Designing a minibinder against a HigA antidote protein

The starting design is a helical minibinder of 87 residues, set against a HigA family addiction module antidote protein from Bacteroidota. All structures and binding outcomes here are computed, not measured.

Target: MADYKVVNSRGKEIYTDVNLHPGEILQMELAARNIKKAECAELLGIKPGHFSELLHGKRHVSAATAIRLQKLLGISAEYWMRIQVYHDLFIERNKKSEAA

Starting design: MEELTKEEKEFLLKLAQALRGMEKVSLSMLKYFIEEFKKLVKKSSKKNAEEILKQVVKILEFFAKELPEEKEVLEDAVKEAKEIAKQ

The predicted pose of the binder on its target:
Amino acid sequence: MADYKVVNSRGKEIYTDVNLHPGEILQMELAARNIKKAECAELLGIKPGHFSELLHGKRHVSAATAIRLQKLLGISAEYWMRIQVYHDLFIERNKKSEAA
Amino acid sequence: MEELTKEEKEFLLKLAQALRGMEKVSLSMLKYFIEEFKKLVKKSSKKNAEEILKQVVKILEFFAKELPEEKEVLEDAVKEAKEIAKQ
Repeated sequence: MADYKVVNSRGKEIYTDVNLHPGEILQMELAARNIKKAECAELLGIKPGHFSELLHGKRHVSAATAIRLQKLLGISAEYWMRIQVYHDLFIERNKKSEAA
Repeated sequence: MEELTKEEKEFLLKLAQALRGMEKVSLSMLKYFIEEFKKLVKKSSKKNAEEILKQVVKILEFFAKELPEEKEVLEDAVKEAKEIAKQ
């Protein structure tokens, strides 16, 4: 699947240090569906503390969780895993800049 | 430079990143981004709101070409975004 690059009106790519973690996408989906975080944690069978870590990007989406998300939300497990990979690569590439 | 705010740039990048990798477009995700677009238009300058709309349209149309089975859903989102920008 081709990557889309966001560009400004002059055709220059817009850069930011923001990249989506699967937890942020999950928060977006819960908000749009009016599903409470506690309800989602229960439906996924995840302890509230671990679920909070997932939502805030402190915990990776496991393959098992991705499959449960597919069952719950209808969004493929592969999608969740792809977003995790995109996020991890983005983070690693930004480490190469070696900020003070 | 036509300076979108950090929040405005982040909206566009997150929209594109959320759609990237989808094989089937999530209607709830589009709903989320349409509501966020509505909020941004309310607080953005008129010039920035017009630029955000142009970028949203370009993003949605790009993915409509990439996902022909989802073309109607994405084009409906384009129509909705344009309607919001008129208000």

Binder helices 1 and 3 lie along the target's extended N-terminal stretch, and helix 2 meets the target helix bearing M28 and E29. The loop after helix 1 reaches target Y79, R82 and Y86. Each candidate is built on and compared with the reference, the best design so far. Replacements always name binder residues.

1. Problem: Is R20->V/E51->S a predicted upgrade? Solution: No, a large downgrade. R20 lies against target Y86 in the reference, and E51 against target S9. Shorter, uncharged side chains may lose that reach, but the candidate cannot be placed reliably, so the cause is uncertain.

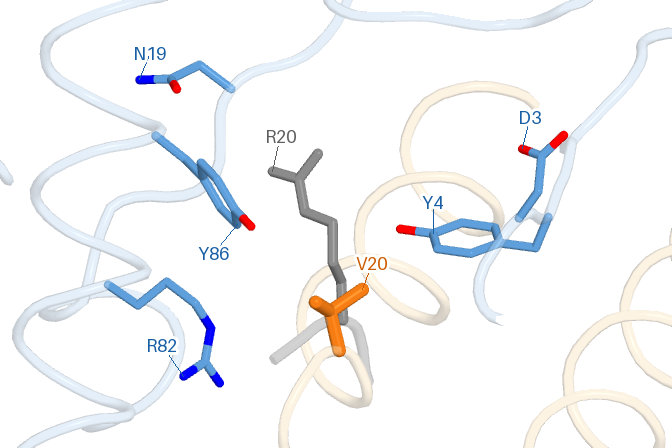
R20->V near target D3, R82 and Y86, with the old side chain gray, the new one orange and target residues blue. Each close-up shows one of several predicted models, with close polar atoms joined by dashes; the text follows the consensus of the predictions, so the two can differ.

2. Problem: Is the binder predicted to bind better with L13->A/M29->L? Solution: Yes, better, and this becomes the reference. In helix 1, A13 keeps target T16 but releases V6. In helix 2, L29 keeps target M28 and E29 but releases I25. Lost contacts do not explain a gain, though both new residues suit helices.

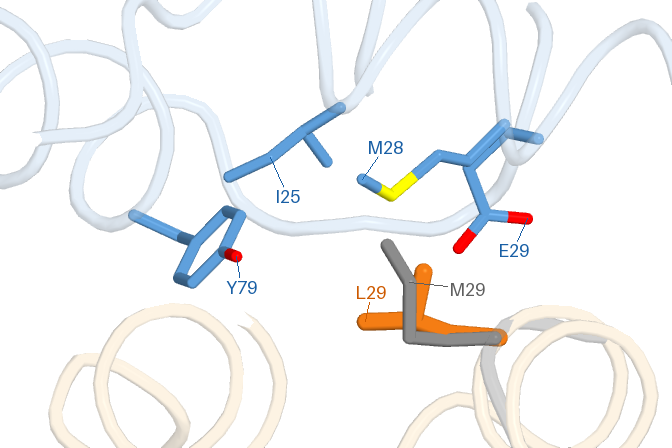
M29->L beside target I25, M28, E29 and Y79.

3. Problem: Briefly: Q55->Y/F62->Y and predicted binding? Solution: No real effect, so the reference stays. In helix 3, Q55's hydrogen bond to the target V7 backbone gives way to a ring lying along V6, V7 and N8. Y62 keeps target Y4 but loses A2. Gains and losses may cancel.

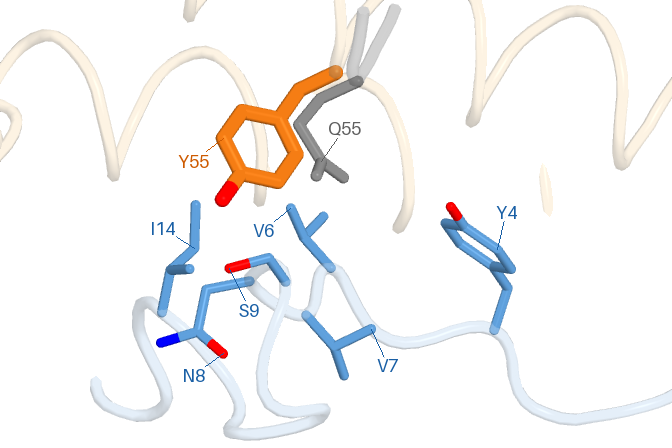
Q55->Y beside target V6, V7 and N8.

4. Problem: Say what Q55->Y/K58->R does to the modelled interaction. Solution: Nothing notable; it holds, and the reference stays. Y55 covers target V6, V7, N8 and I14. R58, unlike the loosely placed lysine, bonds to the target V7 backbone, perhaps only restoring what Q55 supplied.

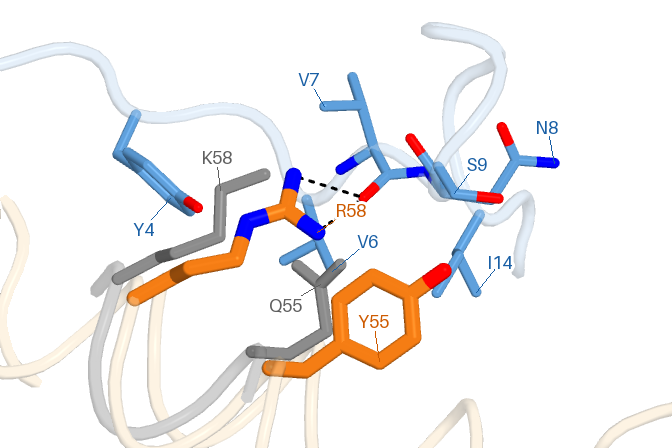
Q55->Y/K58->R near target V6, V7, N8 and I14.

5. Problem: Is K9->W/Q55->I an expected upgrade? Solution: No, a downgrade. W9 adds target N8 to the lysine's contact with I14. I55 touches both, but its hydrocarbon side chain cannot bond to the target V7 backbone. Binder R20 also loses a salt bridge to target D3, which extra hydrophobic contact apparently cannot offset.

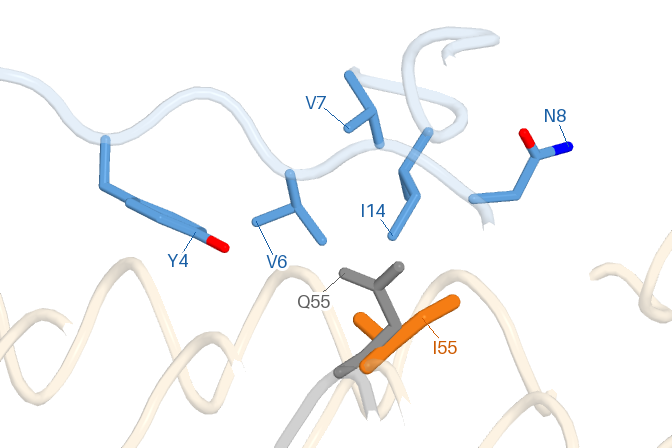
Q55->I near target V7, N8 and I14.

6. Problem: Does the modelled binder bind better with A13->K/K58->Q? Solution: No, worse. K13 only grazes target T16, where alanine sat snugly, while Q58 meets target N8. Binder K9, L12 and K14 lose hydrophobic contacts, suggesting that the long lysine unsettles helix 1.

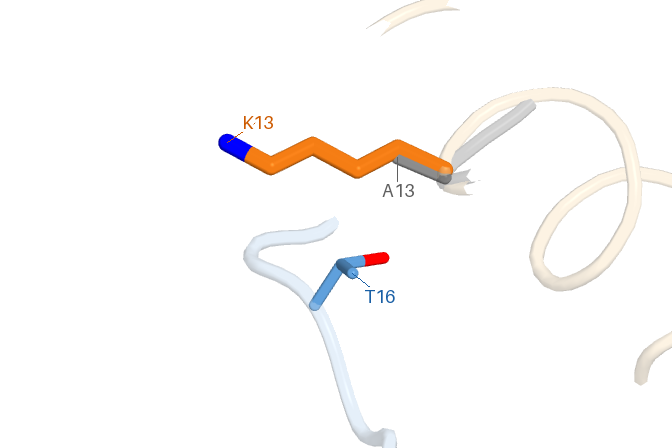
A13->K beside target T16, with the old binder laid onto the new pose.

7. Problem: Briefly: L12->V/A16->K/R20->K/L29->M and predicted binding? Solution: It is greatly impaired. V12 keeps target V6, and K16 gains a bond to the target Y4 backbone. But K20 lacks arginine's salt bridge to target D3, M29 makes no lasting contact, and binder Q17 loses its bonds to the target V18 and L20 backbone. These polar losses may matter most.

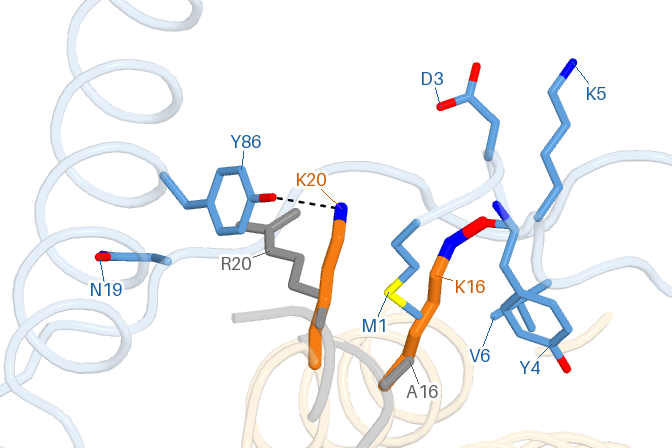
R20->K/A16->K near target D3, Y4 and Y86.

8. Problem: Say what K54->D/Q55->Y does to the predicted interaction. Solution: It tightens it, and both are carried forward. Where K54 had no stable partner, D54 hydrogen-bonds to target S9 and its backbone. Y55 trades the target V7 bond for one to the K12 backbone, and covers V6, V7, N8 and I14. Since Y55 brought no gain in earlier pairings, aspartate may help seat this target loop against the ring.

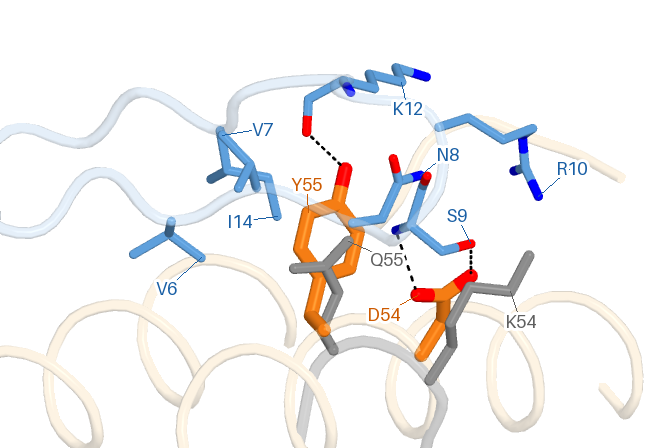
Q55->Y/K54->D beside target V6 to R10, K12 and I14.

9. Problem: Is L4->F/Y55->F a predicted upgrade? Solution: No, a steep downgrade. Near the binder's N-terminus, F4 presses against target K12 and I14, where leucine only brushed I14. F55 retains broad contact but has no hydroxyl for the target K12 backbone, and binder E23 loses its salt bridge to target R82. The missing hydroxyl or crowding by F4 could be responsible.

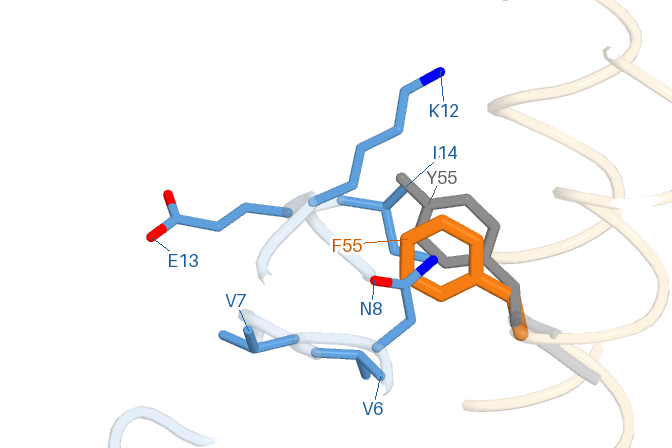
Y55->F beside target V6, V7, N8 and K12 to I14.

10. Problem: Is the binder expected to bind better with Y32->N/V78->A? Solution: No, far worse. N32 still touches target M28 and bonds to its backbone, but offers methionine less hydrophobic surface than a ring does. Position 78, in helix 4, stays off the interface, so shrinking it may disturb the fold. Binder Q17 again loses its bonds to the target backbone.

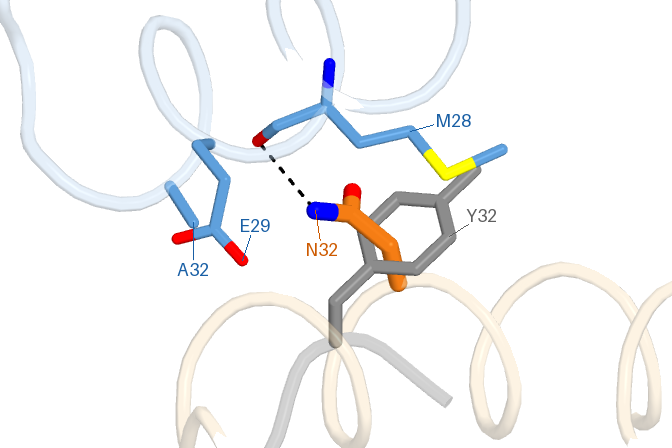
Y32->N beside target M28, E29 and A32.

11. Problem: Briefly: K14->R/S28->A/K58->H/K82->R and modelled binding? Solution: It improves, and all four join the reference. H58 adds target V7 to the lysine's contacts with N8 and S9. R14 keeps target L20 but drops V18 and the E24 salt bridge. A28 stays against target R33 without serine's bonds to E29 and R33, and binder R82 remains off the interface. Those polar links seem dispensable, but no single replacement can take the credit.

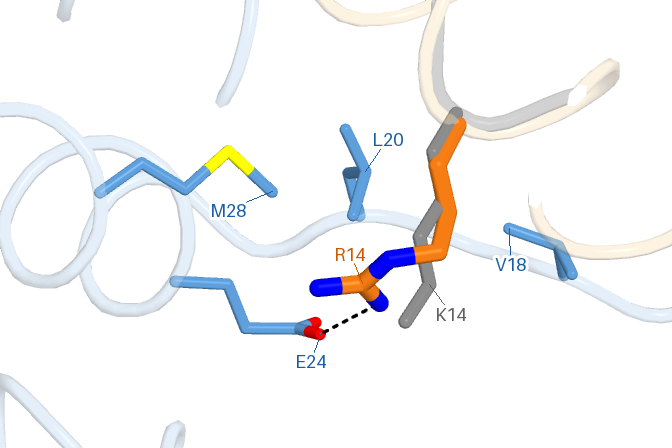
K14->R near target V18, L20, E24 and M28.

12. Problem: Say what L12->A/A18->E/F33->Y/Y55->D does to the predicted interaction. Solution: It loosens it sharply, leaving no dependable placement. In the reference, L12 and Y55 share target I14, A18 bonds through its backbone to target Y79, and F33 meets target M28. Smaller or more polar groups plausibly suit these largely hydrophobic sites poorly.

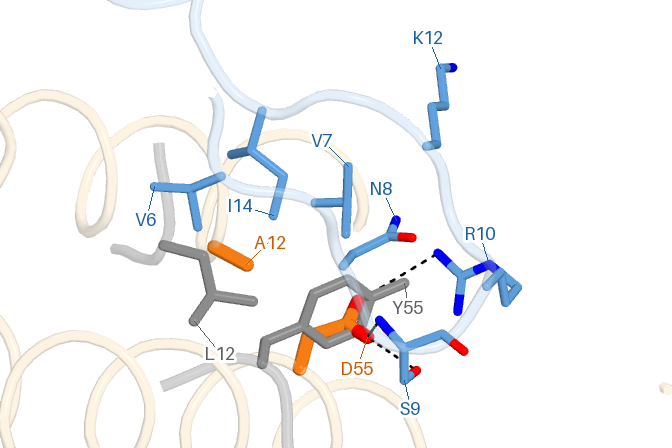
Y55->D/L12->A near target V6 to R10, K12 and I14.

13. Problem: Is Q17->R/R20->A/Y32->A/E51->P a modelled upgrade? Solution: No, a major downgrade. R17 reaches target I83 and Y86 but forfeits glutamine's bonds to the V18 and L20 backbone. A20 and P51 give up salt bridges to target D3 and K12 respectively, and A32 meets target M28 with only a methyl group. Extra reach seems a poor substitute for polar anchors.

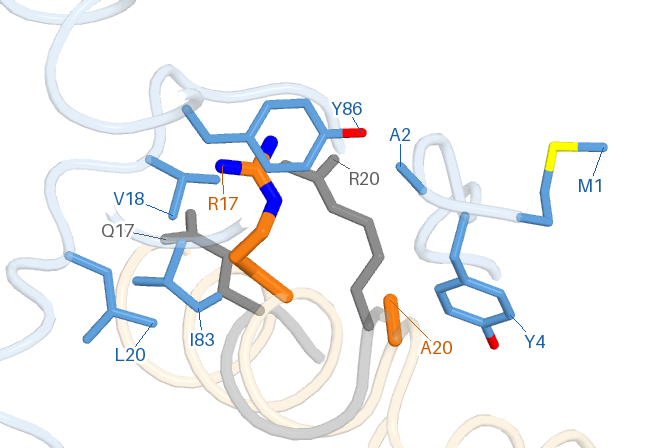
Q17->R/R20->A near target V18, L20, I83 and Y86.

14. Problem: Is the binder predicted to bind better with L12->V/A18->V? Solution: No, worse. V12 keeps target I14, while V18 keeps the backbone bond to target Y79 and adds I25. The contacts do not explain the decline; valine's lower helix propensity may weaken helix 1.

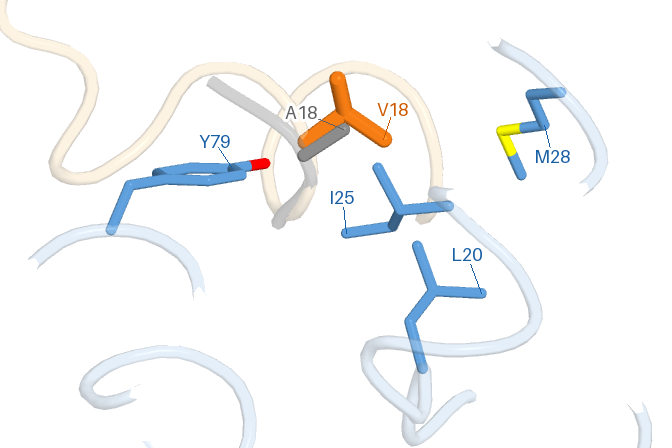
A18->V near target L20, I25, M28 and Y79.

15. Problem: Briefly: E10->V/R20->Y/G21->Q/D54->H and expected binding? Solution: It is badly impaired. V10 keeps target V18 and removes a like-charge pairing with D17, and Q21 keeps its backbone bond to target R82 while adding Y86. However, Y20 leaves target D3 and Y86 for M1 and A2, and H54 loses target S9. Those losses probably outweigh the gains.

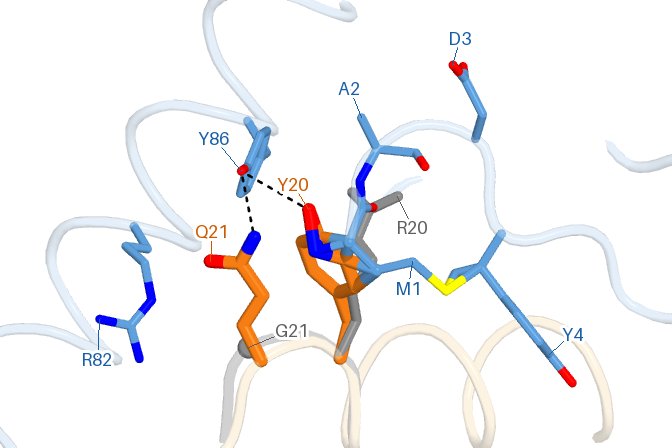
G21->Q/R20->Y near target M1 to Y4, R82 and Y86.

16. Problem: Say what R14->V/A18->Y/R20->M/A28->H does to the modelled interaction. Solution: It loosens it greatly. V14 adds target M28 to L20, while Y18 and H28 retain target Y79 and R33 respectively. M20 keeps target Y86 but, being uncharged, cannot pair with D3. That loss, or bulk where alanines sat, may be the cause.

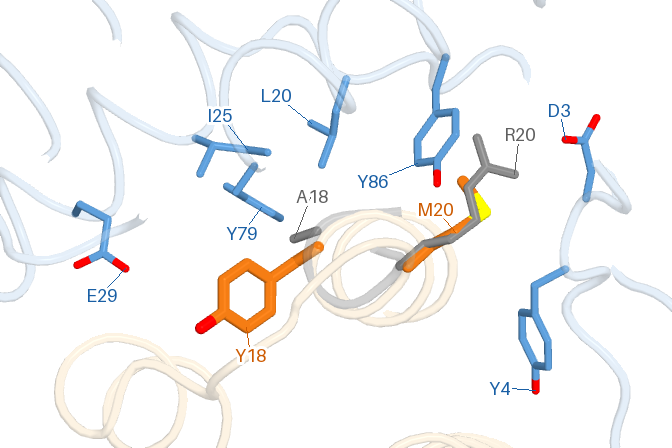
R20->M/A18->Y near target D3, I25, Y79 and Y86.

The best design is candidate 11, predicted to bind far better than the start. It carries L13->A/K14->R/S28->A/M29->L/K54->D/Q55->Y/K58->H/K82->R.

Final design: MEELTKEEKEFLARLAQALRGMEKVSLALLKYFIEEFKKLVKKSSKKNAEEILDYVVHILEFFAKELPEEKEVLEDAVKEAREIAKQ

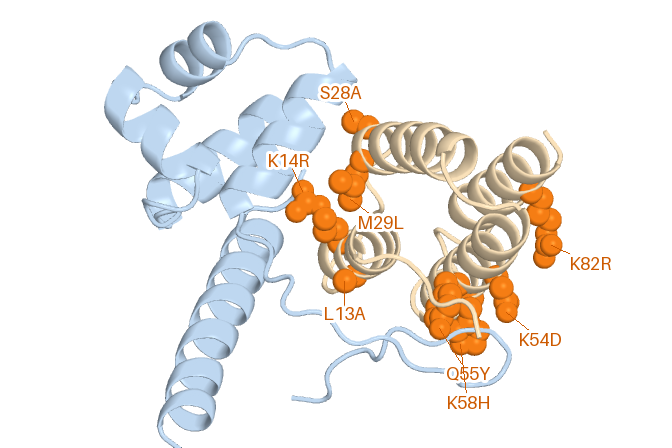
The final complex, target pale blue and binder pale orange, with side chains that differ from the start as orange spheres.

What does this target want? Replacements came in groups, so preferences at single positions are inferences. The predictions favor well-placed polar anchors: binder Q17 on the target V18 and L20 backbone, R20 at target D3 and Y86, and E23 at target R82. In helix 3 they favor D54 and Y55 together, bonding to target S9 and the K12 backbone, with H58 alongside. They also favor hydrophobic cover of target M28 by binder L29, Y32 and F33, leucine at binder position 12, and alanine at 13, 18 and 28. They disfavor replacing R20, even with lysine, shrinking Y32, removing Y55's hydroxyl, and adding bulk or valines to helix 1 merely to touch more surface.